Q: What is the target, and how does the starting design sit on it?

A: The target is an antitoxin Xre/MbcA/ParS toxin-binding domain-containing protein from Kordiimonas sp., and the design is a 78-residue minibinder. All structures and effects here are computed predictions, not measurements.

Target: MNNSTKQTSTHASLLPPDPFRQKIVIELACTIMTKWQLKDYDQFKLTGLQNRFEFQMWKQKAFTVLTPDVYVRLTALVELNRLLKGASSSPEQTSIWLNTPNPVFDLESPLAYMLSHGLKGIQDVCKALYSDEQKYLHTTFLH

Starting binder: MSDEEEERIARRILIRMFERIVRLGDGFSVEEALRILAKVLSSAIISARRNGASSRVIRILKRMKEIAERLLEEYRRR

A model of the two together, with the target as the first chain:
């Protein structure tokens, strides 16, 4: 067993010196959040960057080194997009779902839930799309 | 070092990057993937210059970006 590196993608992804991988994840996450029609402030909060100046430098590509927490959040957003593509027929429907109160999240919208719970919030929304709750979310979203 | 060798290296790395973008960005259109690829390469060129990369590395990165931009332009015309 190779030190469980197969199961700890965040550990392997964050430690290897691969500047292309980080840059790819940054651009994917930016593209995703734009397709989801998120407000600039919500994008900032989801990244976990510490302040708006840092976020603006990040968006301007003037600051491209990521802390492990930010990188893992962006990777989780990329995974969430993959799961939402499986459950949704369009970016517009995905945006609506993200902003619609949902019983799985105590009547918070999935977006509000992620904004208030940080990385764990993003991961919990991903888990809900994997589980038997996926059938419920699919029925609610696609009907 | 030859122009043919640099071209071969540029194309090989570009294909690998494109495949990674498509895999990670599952469901992105070809146009979106190419746009992301071009943006990543622009950022990589800036970083490489800041870090003192050799002229050979810079030439290869620039060639990769040129190919990606040409492909993006061709795709948009269709």
């Amino acid at each position: 067993m190779n030190n469980s590196t197969k199961q700890t993608s965040t550990h392997a992804s964050l430690l290897p010196p691969d500047p292309f991988r980080q840059k790819i994840v940054i651009e994917l996450a930016c593209t995703i959040m734009t397709k989801w029609q998120l407000k600039d402030y919500d994008q900032f909060k989801l990244t976990g960057l510490q302040n708006r100046f840092e976020f603006q430098m990040w968006k301007q590509k003037a600051f491209t080194v990521l802390t492990p927490d930010v990188y893992v959040r962006l990777t989780a957003l990329v995974e969430l997009n993959r799961l939402l593509k499986g459950a949704s027929s369009s970016p517009e429907q995905t945006s609506i779902w993200l902003n619609t109160p949902n019983p799985v999240f105590d009547l918070e919208s999935p977006l509000a839930y992620m904004l208030s719970h940080g990385l764990k919030g993003i991961q919990d929304v991903c888990k809900a799309l994997y589980s038997d709750e996926q059938k419920y979310l699919h029925t609610t979203f696609l009907h | 070092m030859s122009d043919e060798e640099e071209e071969r290296i540029a194309r090989r790395i570009l294909i690998r990057m494109f495949e990674r973008i498509v895999r990670l960005g599952d469901g992105f259109s070809v146009e979106e993937a190419l746009r992301i690829l071009a943006k990543v390469l622009s950022s990589a060129i800036i970083s490489a210059r800041r870090n003192g990369a050799s002229s050979r590395v810079i030439r290869i990165l620039k060639r990769m970006k040129e190919i990606a931009e040409r492909l993006l332009e061709e795709y948009r015309r269709r």

The binder's first two helices and their connecting loop lie against the target helix running through Phe20, Lys23, Ile24, Glu27, Leu28 and Thr31. Salt bridges join binder Arg20 to target Asp18 and binder Glu32 to target Lys35. Each mutant is made from the template, the best binder so far, and compared with it.

Q: What happens with Arg20 to Ser, Val40 to Thr and Ala44 to Glu?

A: The mutant ranks far lower, with no reliable pose. In the template, Val40 in helix 2 rests on target Lys23, Ile24 and Glu27, and Ala44 on target Phe20 and Lys23. Polar replacements may suit these snug sites poorly, while serine gives up the salt bridge of Arg20 in helix 1.

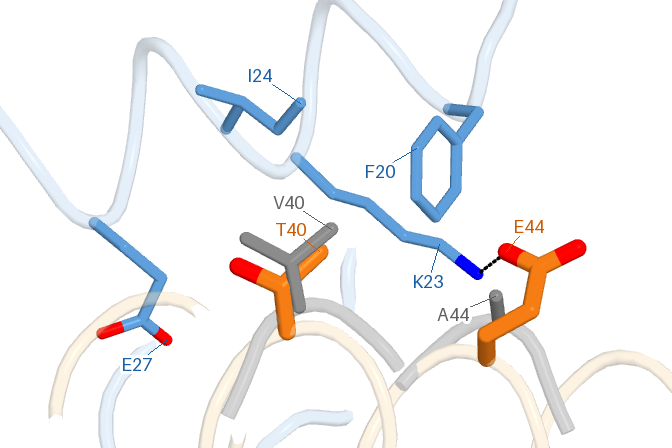
Val40 to Thr and Ala44 to Glu near target Phe20, Lys23, Ile24 and Glu27, with old side chains gray, new ones orange and target residues blue. Here and below, any dashes link polar atoms that lie close in one sampled model; the text follows the consensus of the predictions, so the two can differ.

Q: And Leu24 to Tyr with Leu61 to Val?

A: Binding is much less likely, by the model, which cannot place this mutant confidently. Leu24 in helix 1 meets target Leu28, and Leu61 in helix 3 meets target Phe20. Tyrosine could crowd the first contact, or valine fall short of the second.

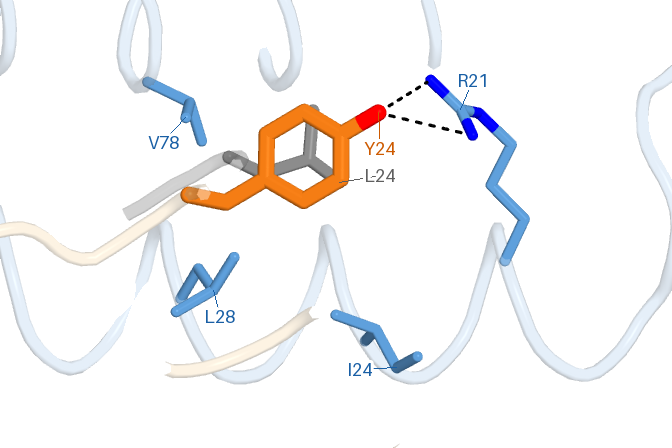
Leu24 to Tyr beside target Arg21, Ile24, Leu28 and Val78.

Q: What about Arg20 to Asp, Ile36 to His and Val40 to Arg?

A: These are expected to reduce affinity sharply, and the pose becomes uncertain. Ile36 in helix 2 lies on target Leu28 and Thr31, so it and Val40 both trade greasy contacts for polar groups. Asp20 might also repel target Asp18, the arginine's former partner.

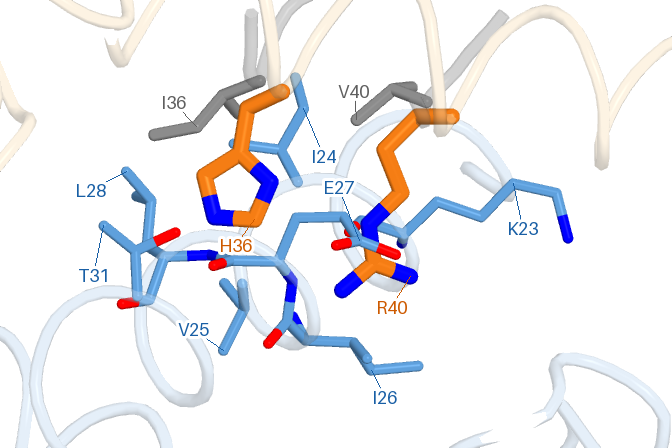
Val40 to Arg and Ile36 to His, overlaid on the template's pose, near target Ile24, Glu27, Leu28 and Thr31.

Q: How do Leu24 to Val, Gly25 to Met and Glu32 to Asp fare?

A: They rank far lower, without a dependable pose. Shorter side chains could weaken the contact of Leu24 with target Leu28 and the bridge from Glu32 to target Lys35. Gly25 only grazes target Leu28, but may give the loop flexibility it needs.

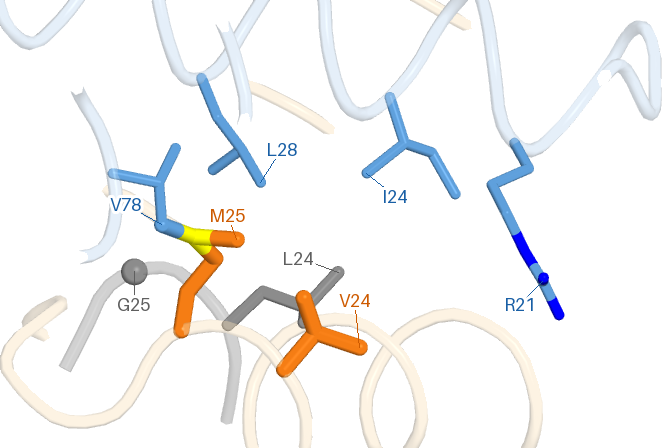
Leu24 to Val and Gly25 to Met near target Ile24, Leu28 and Val78.

Q: What does Met17 to Gly do?

A: This one mutation makes the design far less likely to bind, by the model, and leaves its position unresolved. Met17 in helix 1 lies against target Phe20. Glycine removes that hydrophobic side chain and tends to loosen helices, and either effect could be responsible.

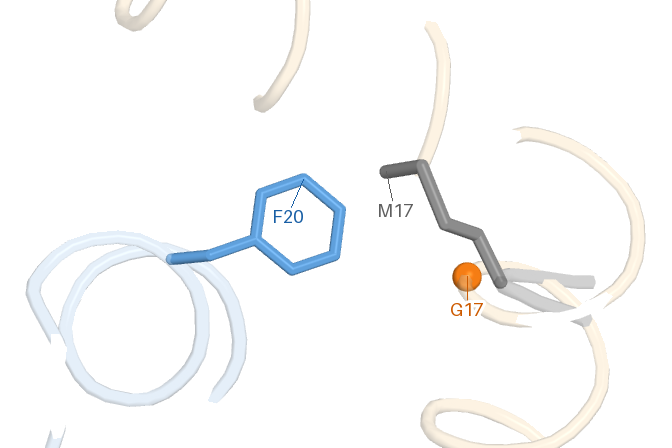
Met17 to Gly beside target Phe20.

Q: And Asp26 to Arg?

A: It is expected to enhance affinity, and becomes the template. Both residues at this loop position touch target Arg82, but the new one puts like charges close together, so simple electrostatics does not explain the gain. The backbone of binder Gly27 gains a hydrogen bond to target Lys85, suggesting that the loop sits better.

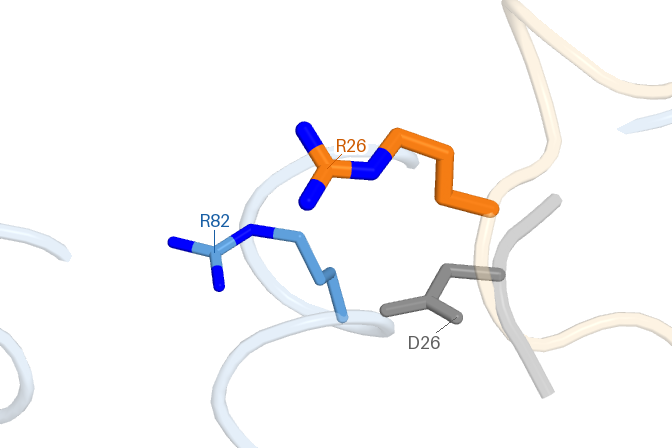
Asp26 to Arg beside target Arg82.

Q: What comes of Leu24 to Tyr with Arg50 to Lys?

A: The pair ranks far lower and has no trustworthy pose. Leu24 now rests on target Ile24, while Arg50 in helix 2 only brushes target Phe63. Since the lysine is a conservative change at the edge, the bulky tyrosine is the likelier cause, though it is not isolated.

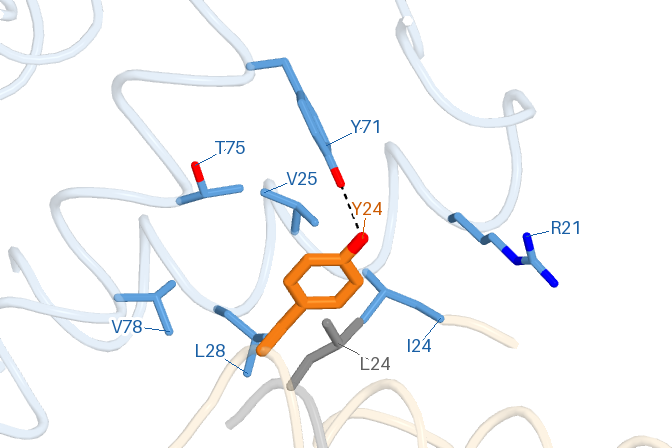
Leu24 to Tyr among target Arg21, Ile24, Val25 and Leu28.

Q: What about Lys39 to Ile and Ser47 to Trp?

A: A large reduction in affinity is expected, with no clear pose. In helix 2, Lys39 lies against target Glu27 and Ser47 hydrogen-bonds to target Lys23. Tryptophan cannot accept that bond as serine does, and may be too large there.

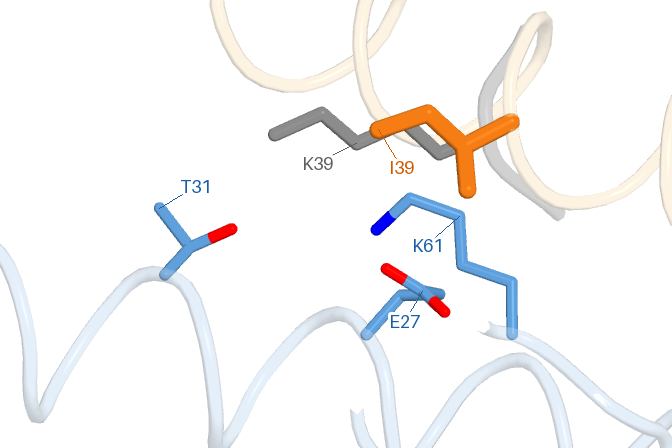
Lys39 to Ile near target Glu27, Thr31 and Lys61.

Q: How does Ile21 to Phe compare?

A: It ranks lower. Ile21 in helix 1 sits on target Ile24, whereas phenylalanine reaches target Leu28 instead. The ring is still hydrophobic but apparently fits less well than the compact, branched chain.

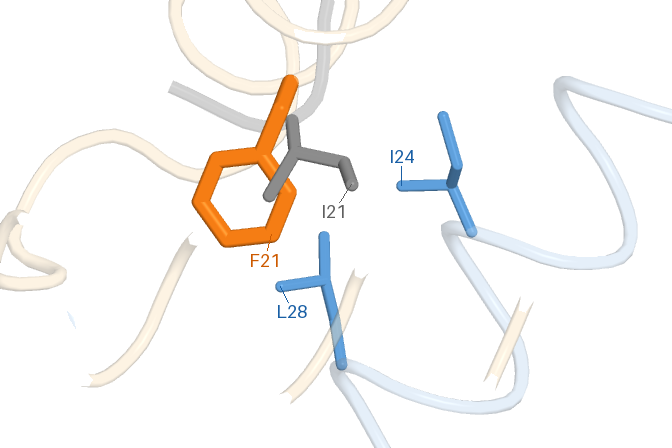
Ile21 to Phe with target Ile24 and Leu28.

Q: And Ile36 to Leu with Ala44 to Val?

A: By the model, this mutant is less likely to bind. Leu36 keeps target Glu27 and Leu28 but loses Thr31. Val44 keeps target Phe20 and Lys23, and binder Arg20 gains a contact with that phenylalanine. Altered shape at 36 or extra bulk at 44 may be the cost, but the contacts do not settle it.

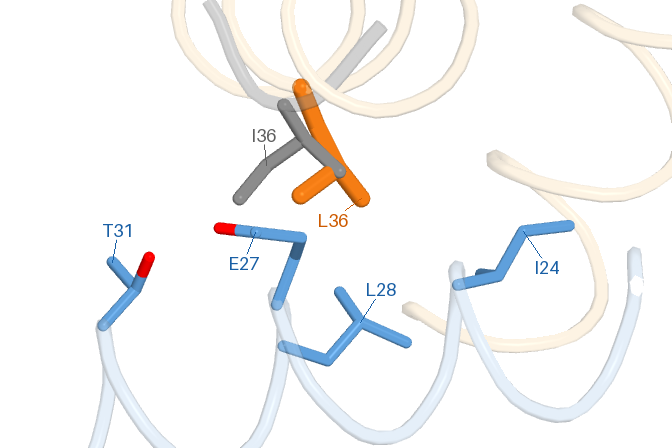
Ile36 to Leu near target Ile24, Glu27, Leu28 and Thr31.

Q: What follows from Arg20 to Thr, Leu24 to Phe and Arg26 to Tyr?

A: The mutant ranks far lower and cannot be placed reliably. Arg20's bridge to target Asp18 goes, and rings replace the side chains touching target Ile24 and Arg82. Crowding at 24 would fit the earlier tyrosine mutants, but any of the three could contribute.

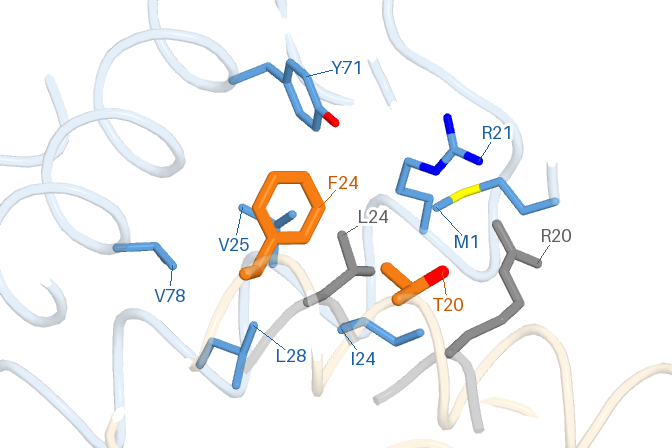
Leu24 to Phe and Arg20 to Thr near target Arg21, Ile24 and Leu28.

Q: What about Leu24 to Phe, Arg26 to Thr and Val40 to Leu?

A: Affinity is expected to fall steeply, and no firm pose emerges. Besides the ring at 24, threonine may not reach target Arg82, and leucine may overfill Val40's place against target Lys23, Ile24 and Glu27.

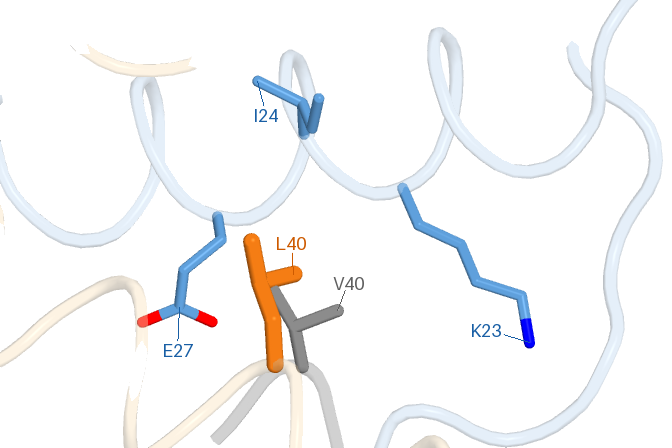
Val40 to Leu against target Lys23, Ile24 and Glu27.

Q: And Arg20 to Leu with Ile36 to Val?

A: This mutant ranks far higher and is the new template. Leu20 keeps the contact with target Ile24, shedding both the bridge to target Asp18 and the like charge near target Arg21. Val36 keeps target Leu28 but lets go of Glu27 and Thr31. A hydrophobic, uncharged residue at 20 plausibly outweighs the lost bridge, although the smaller valine may share the credit.

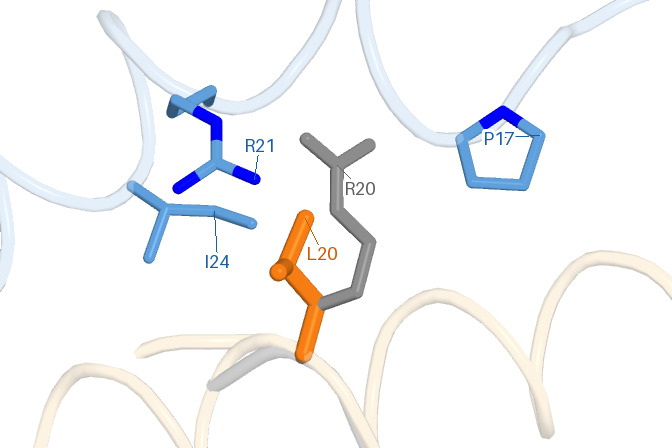
Arg20 to Leu, with the old binder overlaid on the new pose, near target Pro17, Arg21 and Ile24.

Q: What does Arg26 to Glu do?

A: It is expected to reduce affinity. Glutamate still touches target Arg82 but forms no salt bridge, and binder Ala44 loses target Phe20. Both acids have now ranked below arginine here, which the nearby positive charge alone does not explain.

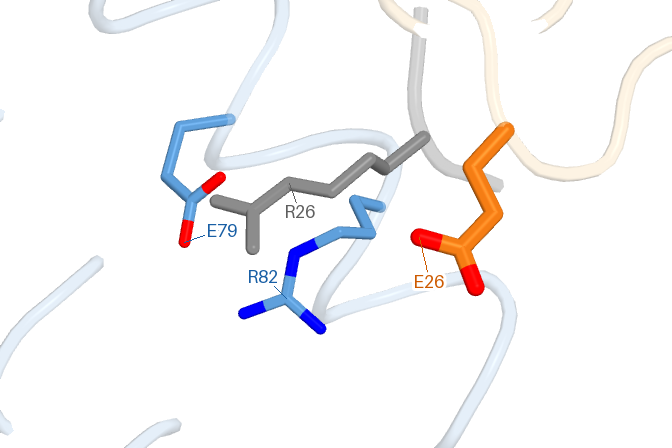
Arg26 to Glu near target Glu79 and Arg82.

Q: How about Leu24 to Arg with Gly25 to Gln?

A: The model makes binding far less likely and gives no convincing pose. Arginine brings charge to a hydrophobic contact with target Ile24. Glutamine may crowd the loop where Gly25 skims target Leu28 and Val78.

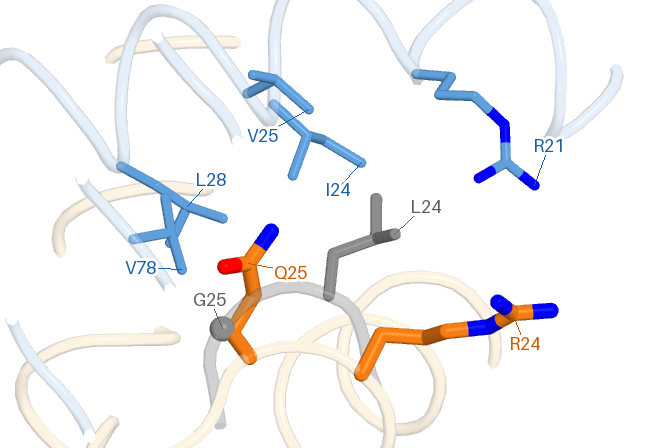
Leu24 to Arg and Gly25 to Gln, overlaid on the template's pose, near target Arg21, Ile24, Leu28 and Val78.

Q: And Val40 to Pro with Ser43 to Asp?

A: They rank far lower, with the pose in doubt. Proline probably distorts helix 2 just where Val40 meets target Lys23, Ile24 and Glu27. Ser43 hydrogen-bonds to that lysine; aspartate could pair with it too, but its own effect cannot be separated.

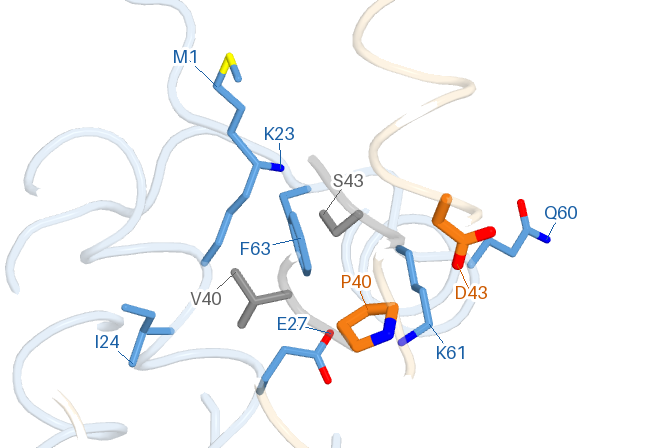
Val40 to Pro and Ser43 to Asp, overlaid on the template's pose, near target Lys23, Ile24, Glu27 and Lys61.

Q: What happens with Gly27 to Gln, Phe28 to Val and Ser43 to Trp?

A: The expected loss of affinity is large, and placement is unreliable. Glutamine may reshape the loop where Gly27 bonds to target Lys85. Valine covers less than Phe28, which spans target Leu28, Thr31 and Ile32, and tryptophan replaces the small serine bonded to target Lys23.

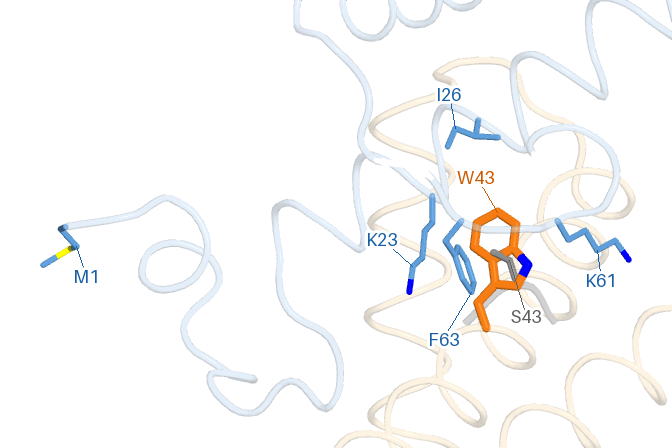
Ser43 to Trp near target Lys23, Lys61 and Phe63.

Q: What about Lys39 to Gly, Ser42 to Glu and Ser47 to Asp?

A: The mutant is more likely to bind, by the model, and takes over as the template. Asp47 turns a hydrogen bond with target Lys23 into a salt bridge. Glu42 reaches target Lys61, where serine had no steady contact, while Gly39 keeps only a light touch on target Glu27 and Lys61. Binder Val36 gains target Glu27, and Ala44 loses target Phe20. A more negative helix 2 probably suits the two lysines, though no mutation is isolated.

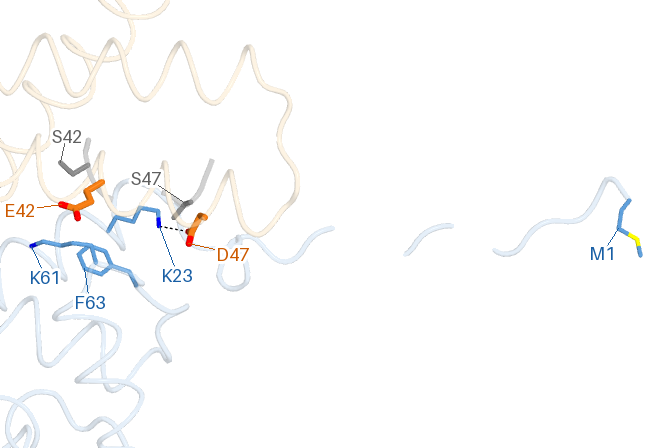
Ser47 to Asp and Ser42 to Glu near target Lys23, Lys61 and Phe63.

Q: And Leu24 to Phe, Phe28 to Asn and Glu42 to Arg?

A: This ranks far lower, lacking a credible pose. Phenylalanine may crowd Leu24's site on target Arg21 and Ile24, asparagine gives up Phe28's broad hydrophobic contact, and Arg42 could repel target Lys61.

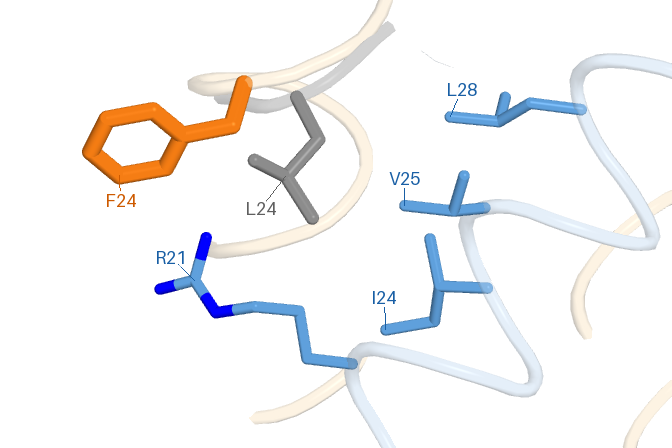
Leu24 to Phe, overlaid on the template's pose, near target Arg21, Ile24, Val25 and Leu28.

Q: Which design is best overall?

A: The one carrying Arg20 to Leu, Asp26 to Arg, Ile36 to Val, Lys39 to Gly, Ser42 to Glu and Ser47 to Asp. It ranks far higher than the start, and its interface is confidently predicted.

Final binder: MSDEEEERIARRILIRMFELIVRLGRGFSVEEALRVLAGVLESAIIDARRNGASSRVIRILKRMKEIAERLLEEYRRR

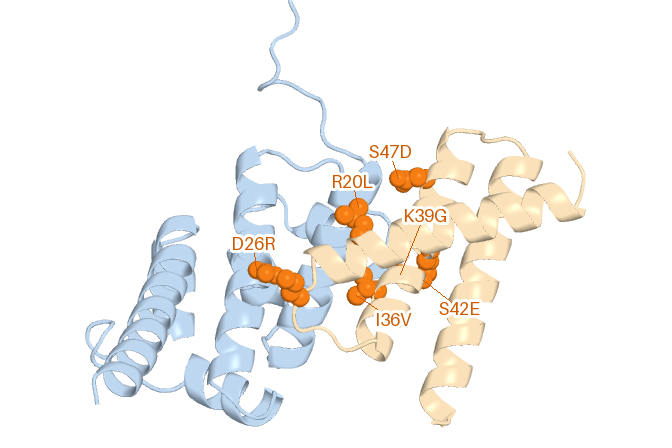
The final complex, with the target pale blue, the binder pale orange and side chains that differ from the start as orange spheres.

Q: What does this target want from a binder?

A: The predictions favor closely fitting hydrophobic side chains along the target helix: binder Met17 on target Phe20, binder Leu20, Ile21, Leu24 and Val40 around target Ile24, and binder Phe28 and Val36 on target Leu28. In the loop they favor Arg26 over an acid, with Gly27 bonding to target Lys85. Helix 2 does best with Glu32 facing target Lys35, and with Glu42, a small Ser43 and Asp47 around target Lys23 and Lys61.

They argue against glycine at binder position 17 and phenylalanine at 21. Every mutant that replaces binder Leu24, Gly25, Phe28, Val40 or Ser43 also ranks far lower, though always with other mutations present, so those residues are best kept, avoiding added bulk or charge in the hydrophobic center.